The starting design is a helical minibinder of 77 residues that lays its first and third helices against a largely helical face of its target, a flavin reductase from Micromonospora (possibly a single domain of it). Every structure and outcome here is computed rather than measured, with predicted binding judged by how a model scores the interface.

Target sequence: MERLAEHAPATPDWTCGTCGADWPCAPKRARLLTEYGTDRPMLSVYLGACLAAAVEDLHAPGPTSLQDRFLGWLPRRPRDPASPPPT

Starting design: NNPFEIVTKILIDLLEDVAEEDEEQGREEAARDDKEELAIAKNDYRIIRKTGSEEVGRILFRSLRRKMLAIVKKHRQ

Computed backbone of the complex, before any changes:
């Protein structure tokens, strides 16, 4: 009977209102990928808009750190080119 | 660094991805509109870098954010 917020962000702190992790939390990331499917440019634009709001709300980490948090987890291509040898 | 300068550059990169997809998909009118939006955003980015004003930067980046949300809304319809 609690609202099932589906891991919505609690602004201005940008923590997940459901699990308390930094938004977007792992469950939200999975749902976003499912919801947008192959429409990755639009998912990136949506998350970019969230990043822009978070930049105003979150004073401390700079936009580059927030870029990694909001956008850096997105798969960009179905396959990455090389897996460089560790040697 | 002005946070609005950095975030505006990030958003411009995302819009470039959209424009590239529109061109690849043969959406010539949308791609033309994307390039026009990119030109505006790049000019705003230049203004933000020159002024160093957080107030001007906030105003211009909010305009860009609104356009991005409109793109998402339009594309999902």
């Amino acid at each position: 009977m609690e609202r099932l917020a589906e891991h919505a962000p609690a602004t201005p702190d940008w923590t997940c209102g459901t699990c308390g992790a930094d938004w977007p939390c792992a469950p939200k990331r999975a749902r976003l990928l499912t919801e947008y499917g192959t429409d990755r440019p639009m998912l990136s634009v949506y998350l970019g808009a969230c990043l822009a709001a978070a930049v105003e709300d979150l004073h401390a980490p700079g936009p580059t750190s927030l870029q990694d948090r909001f956008l850096g987890w997105l798969p960009r291509r179905p396959r990455d080119p090389a897996s460089p040898p560790p040697t | 660094n002005n946070p609005f300068e950095i975030v505006t550059k990030i958003l411009i990169d995302l819009l470039e991805d959209v424009a590239e997809e529109d061109e690849e998909q043969g959406r010539e009118e949308a791609a033309r509109d994307d390039k026009e939006e990119l030109a505006i955003a790049k000019n705003d980015y230049r203004i933000i870098r020159k002024t160093g004003s957080e107030e001007v930067g906030r105003i211009l980046f909010r305009s860009l954010r609104r356009k991005m949300l409109a793109i998402v809304k339009k594309h999902r319809q």

Along the binder's first helix, Val7, Ile10, Leu11 and Leu14 cover a mostly nonpolar strip that includes the target's Gly48, Leu51, Val55 and Leu71. On the third helix, Met68, Leu69, Ile71 and Val72 rest on the target's Met42, Val45, Tyr46 and Ala49, while Arg62 and Arg65 form salt bridges with its Glu56. Each candidate makes one or more swaps in the working design, the best binder so far, and is compared with it.

Q: What happens with valine in place of Ile6?

A: The candidate ranks about the same as the start. Either side chain at this first-helix position rests on the target's Pro63, so isoleucine's extra carbon seems dispensable. The binder's Val7 loses touch with target Ala52 at no evident cost, and the start remains the working design.

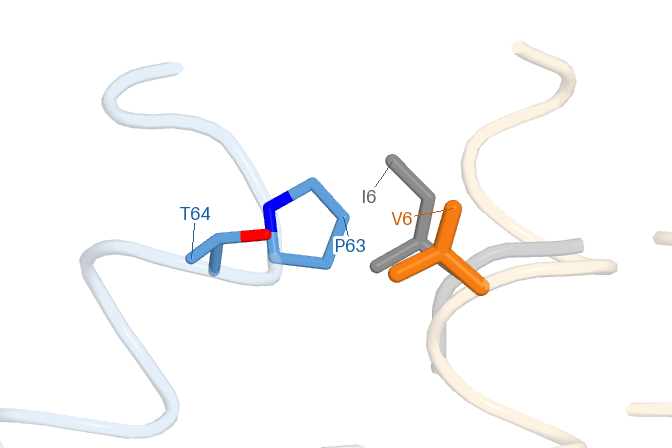
Valine (orange) in place of Ile6 (gray), with the target's Pro63 and Thr64 in blue. These views use one predicted model apiece and draw its polar contacts as dashes; the text follows the consensus of the predictions, so the two can differ.

Q: How does asparagine in place of Arg62 fare?

A: It ranks about level and is not kept. A salt bridge from the third helix to the target's Glu56 becomes a hydrogen bond, which suggests that a neutral polar partner serves about as well here as a charged one.

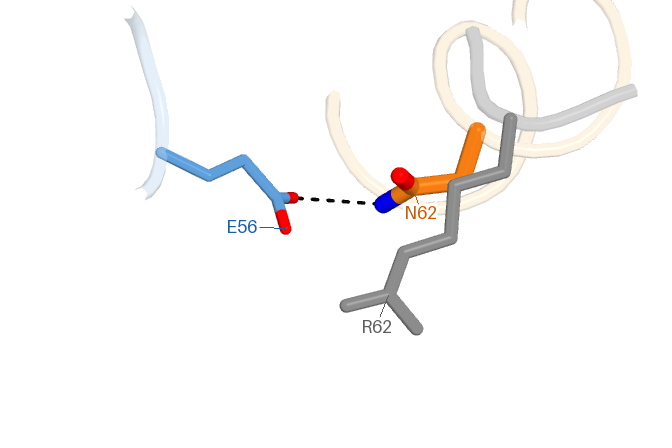
Asparagine in place of Arg62, beside the target's Glu56.

Q: What about leucine in place of Asp22?

A: This candidate ranks far better and becomes the working design. The aspartate, on the first helix, has no steady contact with the target, whereas leucine settles against the target's Pro41 and Met42. Covering these nonpolar side chains probably explains the gain: leucine sheds water readily, while a carboxylate is costly to bury. Nearby, the binder's Glu21 also comes into contact with target Arg40 and Arg77, though some packing is lost at the other end of the helix.

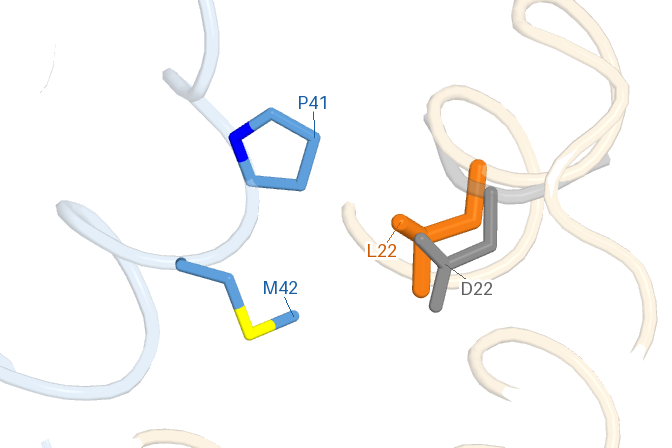
Leucine in place of Asp22, with the target's Pro41 and Met42 and the old binder laid onto the new pose.

Q: And leucine in place of Glu21, next door?

A: The ranking is essentially unchanged, so glutamate stays. Leucine still touches the target's Pro41 and Arg77 but gives up its Arg40. Unlike its neighbour, this leucine reaches no new target residue, which may be why it adds nothing.

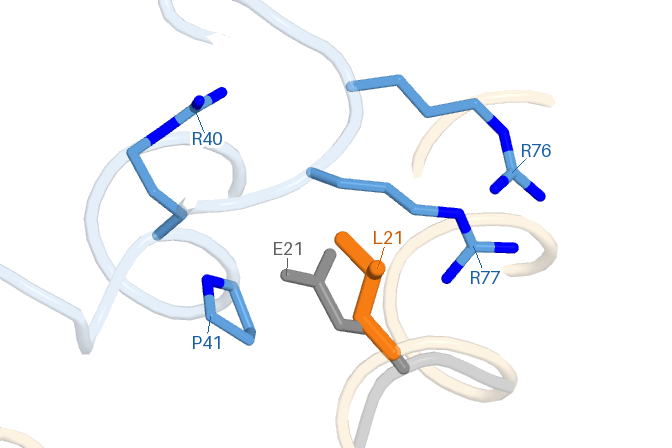
Leucine in place of Glu21, near the target's Arg40, Pro41, Arg76 and Arg77.

Q: What comes of isoleucine in place of Met68, tyrosine in place of Val72 and tryptophan in place of Arg76?

A: The combination is inferior by the score and is dropped. Methionine lies across the target's Val45, Gly48 and Ala49, a patch that isoleucine only grazes. Tyrosine gains a hydrogen bond to target Tyr36 but leaves Val45, and tryptophan spreads from Tyr36 onto target Asp39 and Met42. Poorer cover of Val45 may outweigh these additions, although no single swap can be blamed.

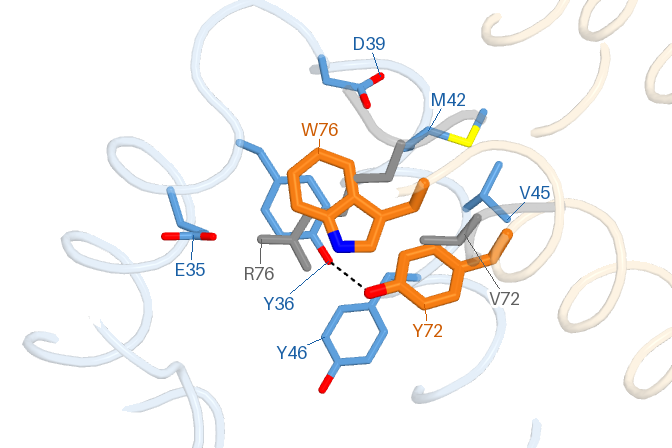
Tyrosine in place of Val72 and tryptophan in place of Arg76, around the target's Tyr36, Asp39, Met42, Val45 and Tyr46.

Q: How do methionine in place of Arg58 and methionine in place of Leu69 compare?

A: They rank on a par with the working design and are not adopted. Both sit on the third helix, where position 58 still leans on the target's Glu56 and position 69 reaches target Tyr46 as well as Ala49. An added contact does not by itself ensure stronger predicted binding.

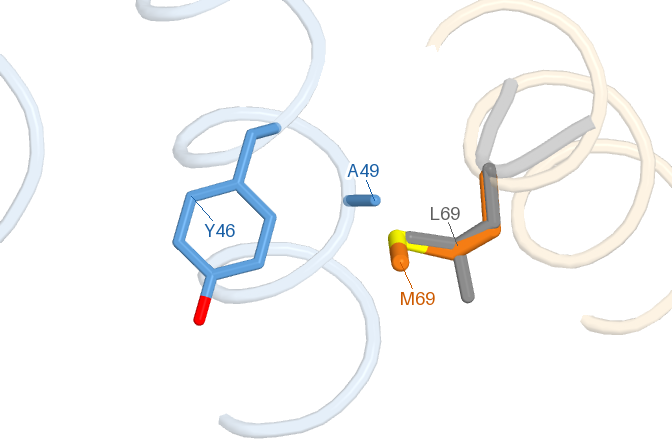
Methionine in place of Leu69, with the target's Tyr46 and Ala49.

Q: What follows from threonine in place of Asp17, leucine in place of Glu21 and asparagine in place of Arg27?

A: The candidate ranks worse and is set aside. The binder's loop loses the salt bridge from Arg27 to target Asp39, and its Gln77 loses a backbone hydrogen bond to the same residue. Positions 17 and 21 no longer reach target Arg77. Since the leucine alone is neutral, suspicion falls on the other swaps or on the combination.

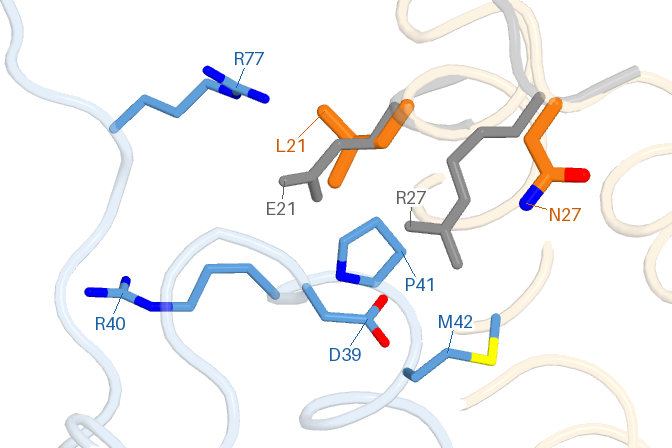
Leucine in place of Glu21 and asparagine in place of Arg27, near the target's Asp39, Pro41 and Arg77.

Q: Where does tyrosine in place of His75 rank?

A: It comes out about even, and histidine stays. Histidine sits against the target's Met42 from the end of the third helix, while tyrosine only brushes that residue and target Asp39. Close packing from this position appears to matter little.

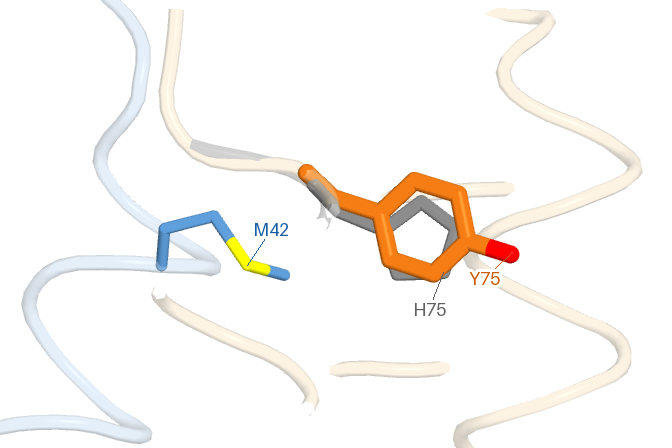
Tyrosine in place of His75, beside the target's Met42.

Q: What about tyrosine in place of Leu11, with glutamate in place of Arg76?

A: The pair ranks worse and is discarded. Leucine fits over the target's Gly48, but tyrosine finds no lasting contact, and the binder shifts on the target. Glutamate leaves target Tyr36 for Ala8 and Pro9, a salt bridge with Lys28 and a hydrogen bond to Tyr46. A bulky ring may fit poorly where a glycine lets helices approach closely, but the charge reversal could also be responsible.

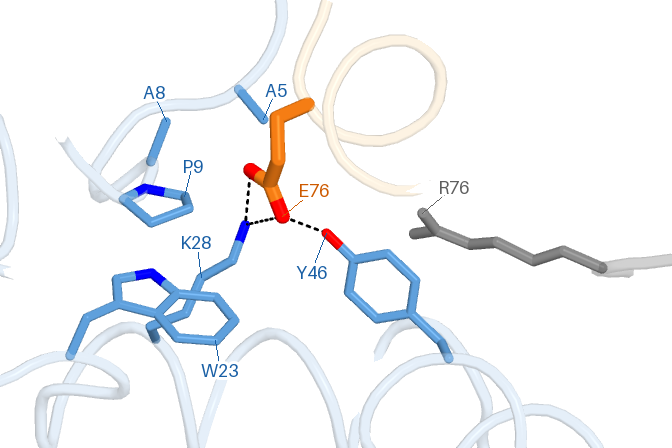
Glutamate in place of Arg76, with the target's Ala8, Pro9, Lys28 and Tyr46 and the old binder laid onto the new pose.

Q: How do alanine in place of Glu24, isoleucine in place of Asp34 and valine in place of Glu37 fare?

A: Together they are superior by the score, and all three carry forward. Alanine gives up a salt bridge with the target's Arg77. On the second helix, isoleucine just skims target Val45, and valine makes no steady contact. Farther off, the binder's Phe4, Val7 and Phe61 gain contacts while others lose some. Each swap removes a negative charge, but the contacts do not clearly explain the gain.

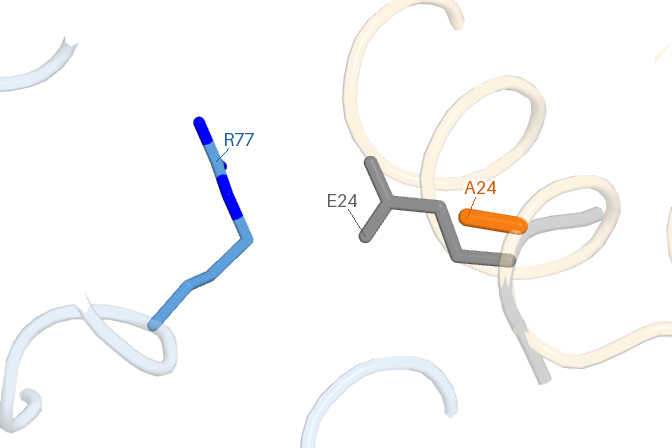
Alanine in place of Glu24, with the target's Arg77.

Q: What happens with arginine in place of Val7, valine in place of Ile10 and leucine in place of Glu21?

A: The ranking holds about steady, and none is kept. Arginine leaves the target's Leu51 and Pro63 but stays on its Val55, adding a hydrogen bond to that backbone. Position 10 keeps target Gln67, and position 21 trades target Arg77 for Pro78. The gains and losses may simply cancel.

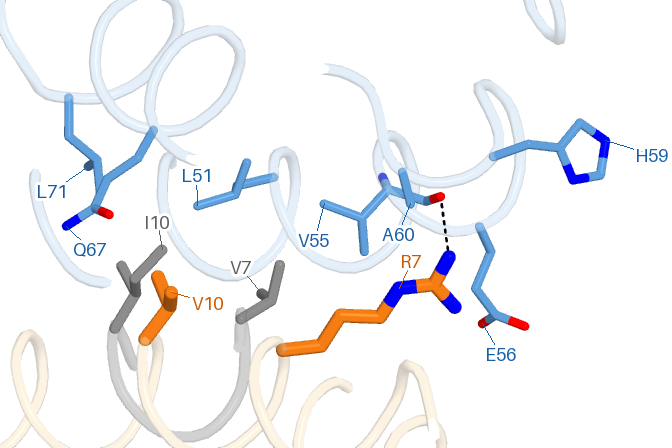
Arginine in place of Val7 and valine in place of Ile10, near the target's Leu51, Val55 and Gln67.

Q: And glutamine in place of Arg65?

A: It is inferior by the score, so arginine stays. From the third helix, arginine lies along the target's Ala49 and Ala53. Glutamine touches Ala49 and Ala52 instead and hydrogen bonds to the Ala49 backbone. That bond apparently cannot make up for losing a long side chain that reaches Ala53.

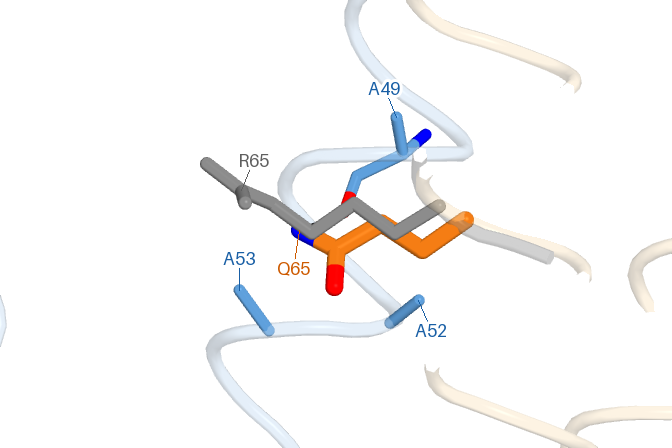
Glutamine in place of Arg65, with the target's Ala49, Ala52 and Ala53.

Q: What comes of glutamine in place of Glu21 and asparagine in place of Phe61?

A: This pair ranks better and enters the working design. Glutamine keeps glutamate's contacts with the target's Pro41 and Arg77, without the charge. On the third helix, phenylalanine presses on target Ala52 and Val55, while the smaller asparagine keeps Ala52 and hydrogen bonds to its backbone. The new bond, the reduced bulk or the lost charge could each contribute, and this candidate cannot separate them.

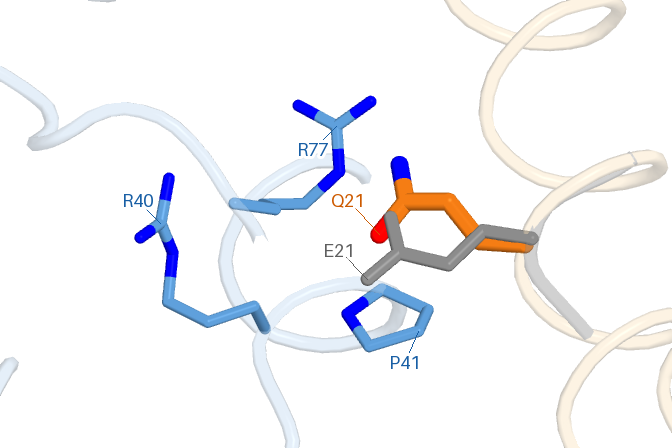
Glutamine in place of Glu21, near the target's Arg40, Pro41 and Arg77.

Q: How do isoleucine in place of Val7, isoleucine in place of Leu11 and tyrosine in place of Arg62 compare?

A: They roughly tie with the working design and go no further. Position 7 adds the target's Ala52, while position 11 slips off its Gly48. Tyrosine replaces the salt bridge to target Glu56 with a backbone hydrogen bond, and the binder's Arg65 takes over the pairing, perhaps cushioning the loss.

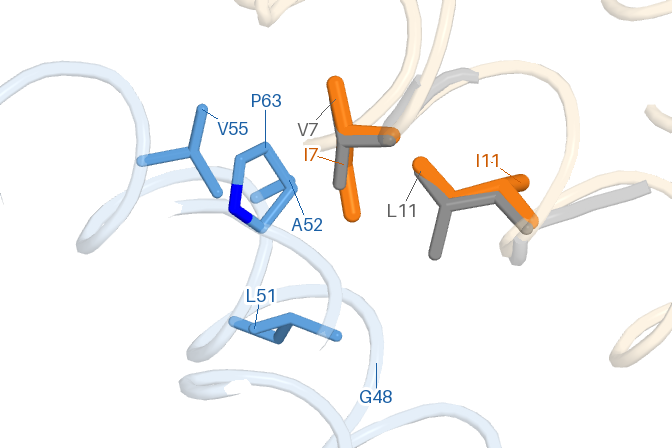
Isoleucine in place of both Val7 and Leu11, along the target's Gly48, Leu51, Ala52 and Val55.

Q: Where does glutamine in place of Arg76 rank?

A: It ranks much the same and is not retained. This residue in the binder's tail keeps its contact with the target's Tyr36 and lets go of its Met42. A positive charge seems unnecessary here.

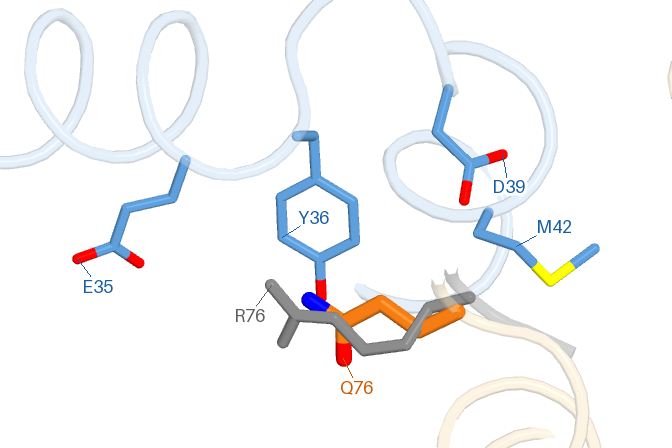
Glutamine in place of Arg76, with the target's Glu35, Tyr36, Asp39 and Met42.

Q: What follows from histidine in place of Arg27, methionine in place of Val72 and valine in place of Gln77?

A: The candidate ranks worse, leaving the working design unchanged. The target's Asp39 loses both its salt bridge with Arg27 and its backbone hydrogen bond with Gln77. Methionine keeps target Tyr46 but misses Val45. Both kinds of loss echo earlier inferior candidates, though neither is tested alone.

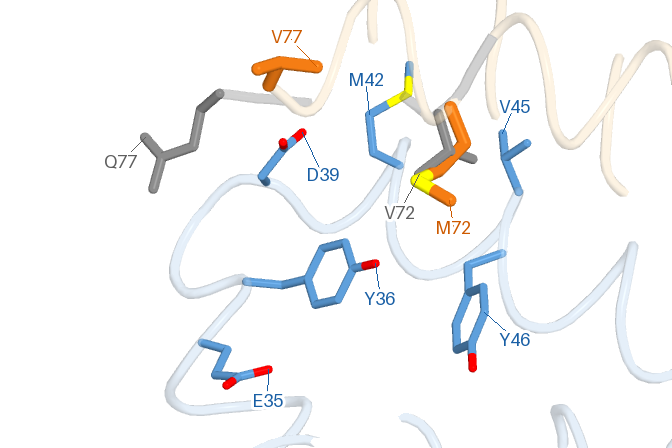
Methionine in place of Val72 and valine in place of Gln77, around the target's Asp39, Val45 and Tyr46.

Q: What about leucine in place of Asn61?

A: There is little difference by the score, and asparagine stays. Leucine still rests on the target's Ala52, but its side chain cannot hydrogen bond to the backbone. That bond therefore looks inessential, and if position 61 contributes to the earlier gain, removing the aromatic ring may be the reason.

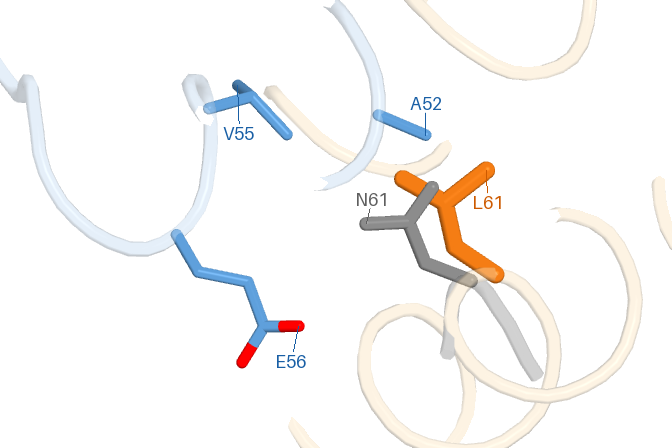
Leucine in place of Asn61, near the target's Ala52, Val55 and Glu56.

Q: How do valine in place of Ile6, glutamate in place of Gln21 and methionine in place of Arg65 fare?

A: They rank about level and are not carried forward. Valine keeps the target's Pro63, and glutamate adds a salt bridge to its Arg77. Methionine covers target Ala49 and Ala53, as arginine does, and adds Ala52. Set beside the glutamine result at position 65, this suggests that nonpolar reach matters more there than charge, though the accompanying swaps could mask a cost.

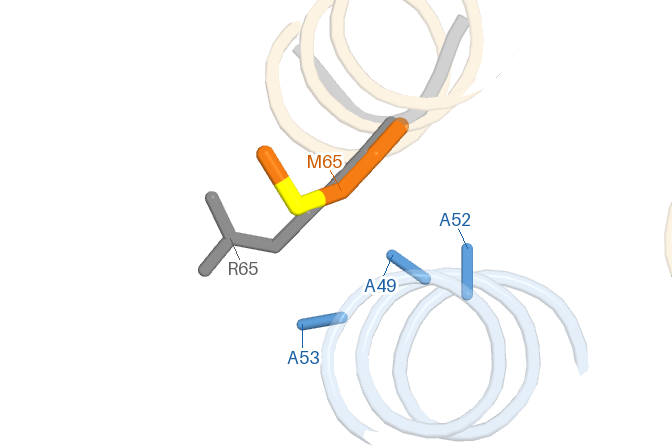
Methionine in place of Arg65, with the target's Ala49, Ala52 and Ala53.

The best design overall carries glutamine in place of Glu21, leucine in place of Asp22, alanine in place of Glu24, isoleucine in place of Asp34, valine in place of Glu37 and asparagine in place of Phe61. It ranks far better than the start, and its interface is predicted with confidence.

Final design: NNPFEIVTKILIDLLEDVAEQLEAQGREEAARDIKEVLAIAKNDYRIIRKTGSEEVGRILNRSLRRKMLAIVKKHRQ

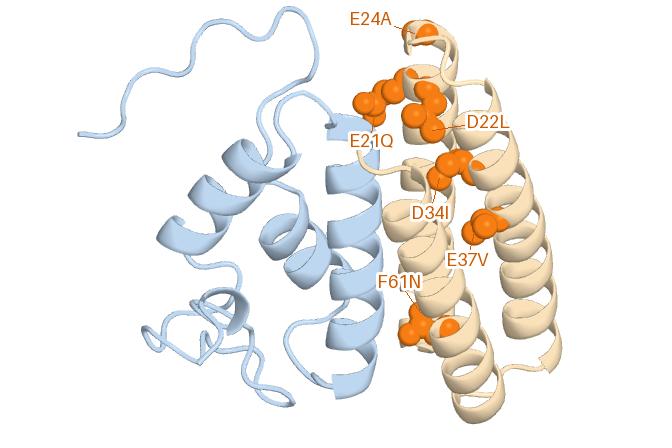
The whole final complex, with the target in pale blue, the binder in pale orange and the side chains that differ from the start as orange spheres.

Against this target, the predictions favor nonpolar cover running from its Pro41 and Met42 through Val45, Gly48 and Ala49 to Val55 and Pro63. The clearest preference is for a hydrophobic side chain such as leucine at binder position 22. The binder's Val7, Ile10, Leu11, Leu14 and Val18 carry much of the remaining interface, together with Met68, Leu69, Ile71 and Val72. Position 65 appears to want a long side chain, arginine or methionine, that reaches target Ala53, while position 61 does about equally well with asparagine or leucine. At the rim, the favored designs keep the binder's Arg27 and Gln77 on target Asp39. Binder positions 6, 21, 62 and 75 tolerate some variety, and position 76 accepts glutamine.

The predictions argue against aspartate at position 22 and glutamine at 65. Less firmly, because the swaps come in groups, they also argue against pulling positions 68 and 72 off target Val45, abandoning target Asp39, or combining tyrosine at 11 with glutamate at 76. Extra hydrogen bonds and salt bridges do not reliably improve predicted binding, so they seem a poor reason to give up close nonpolar packing.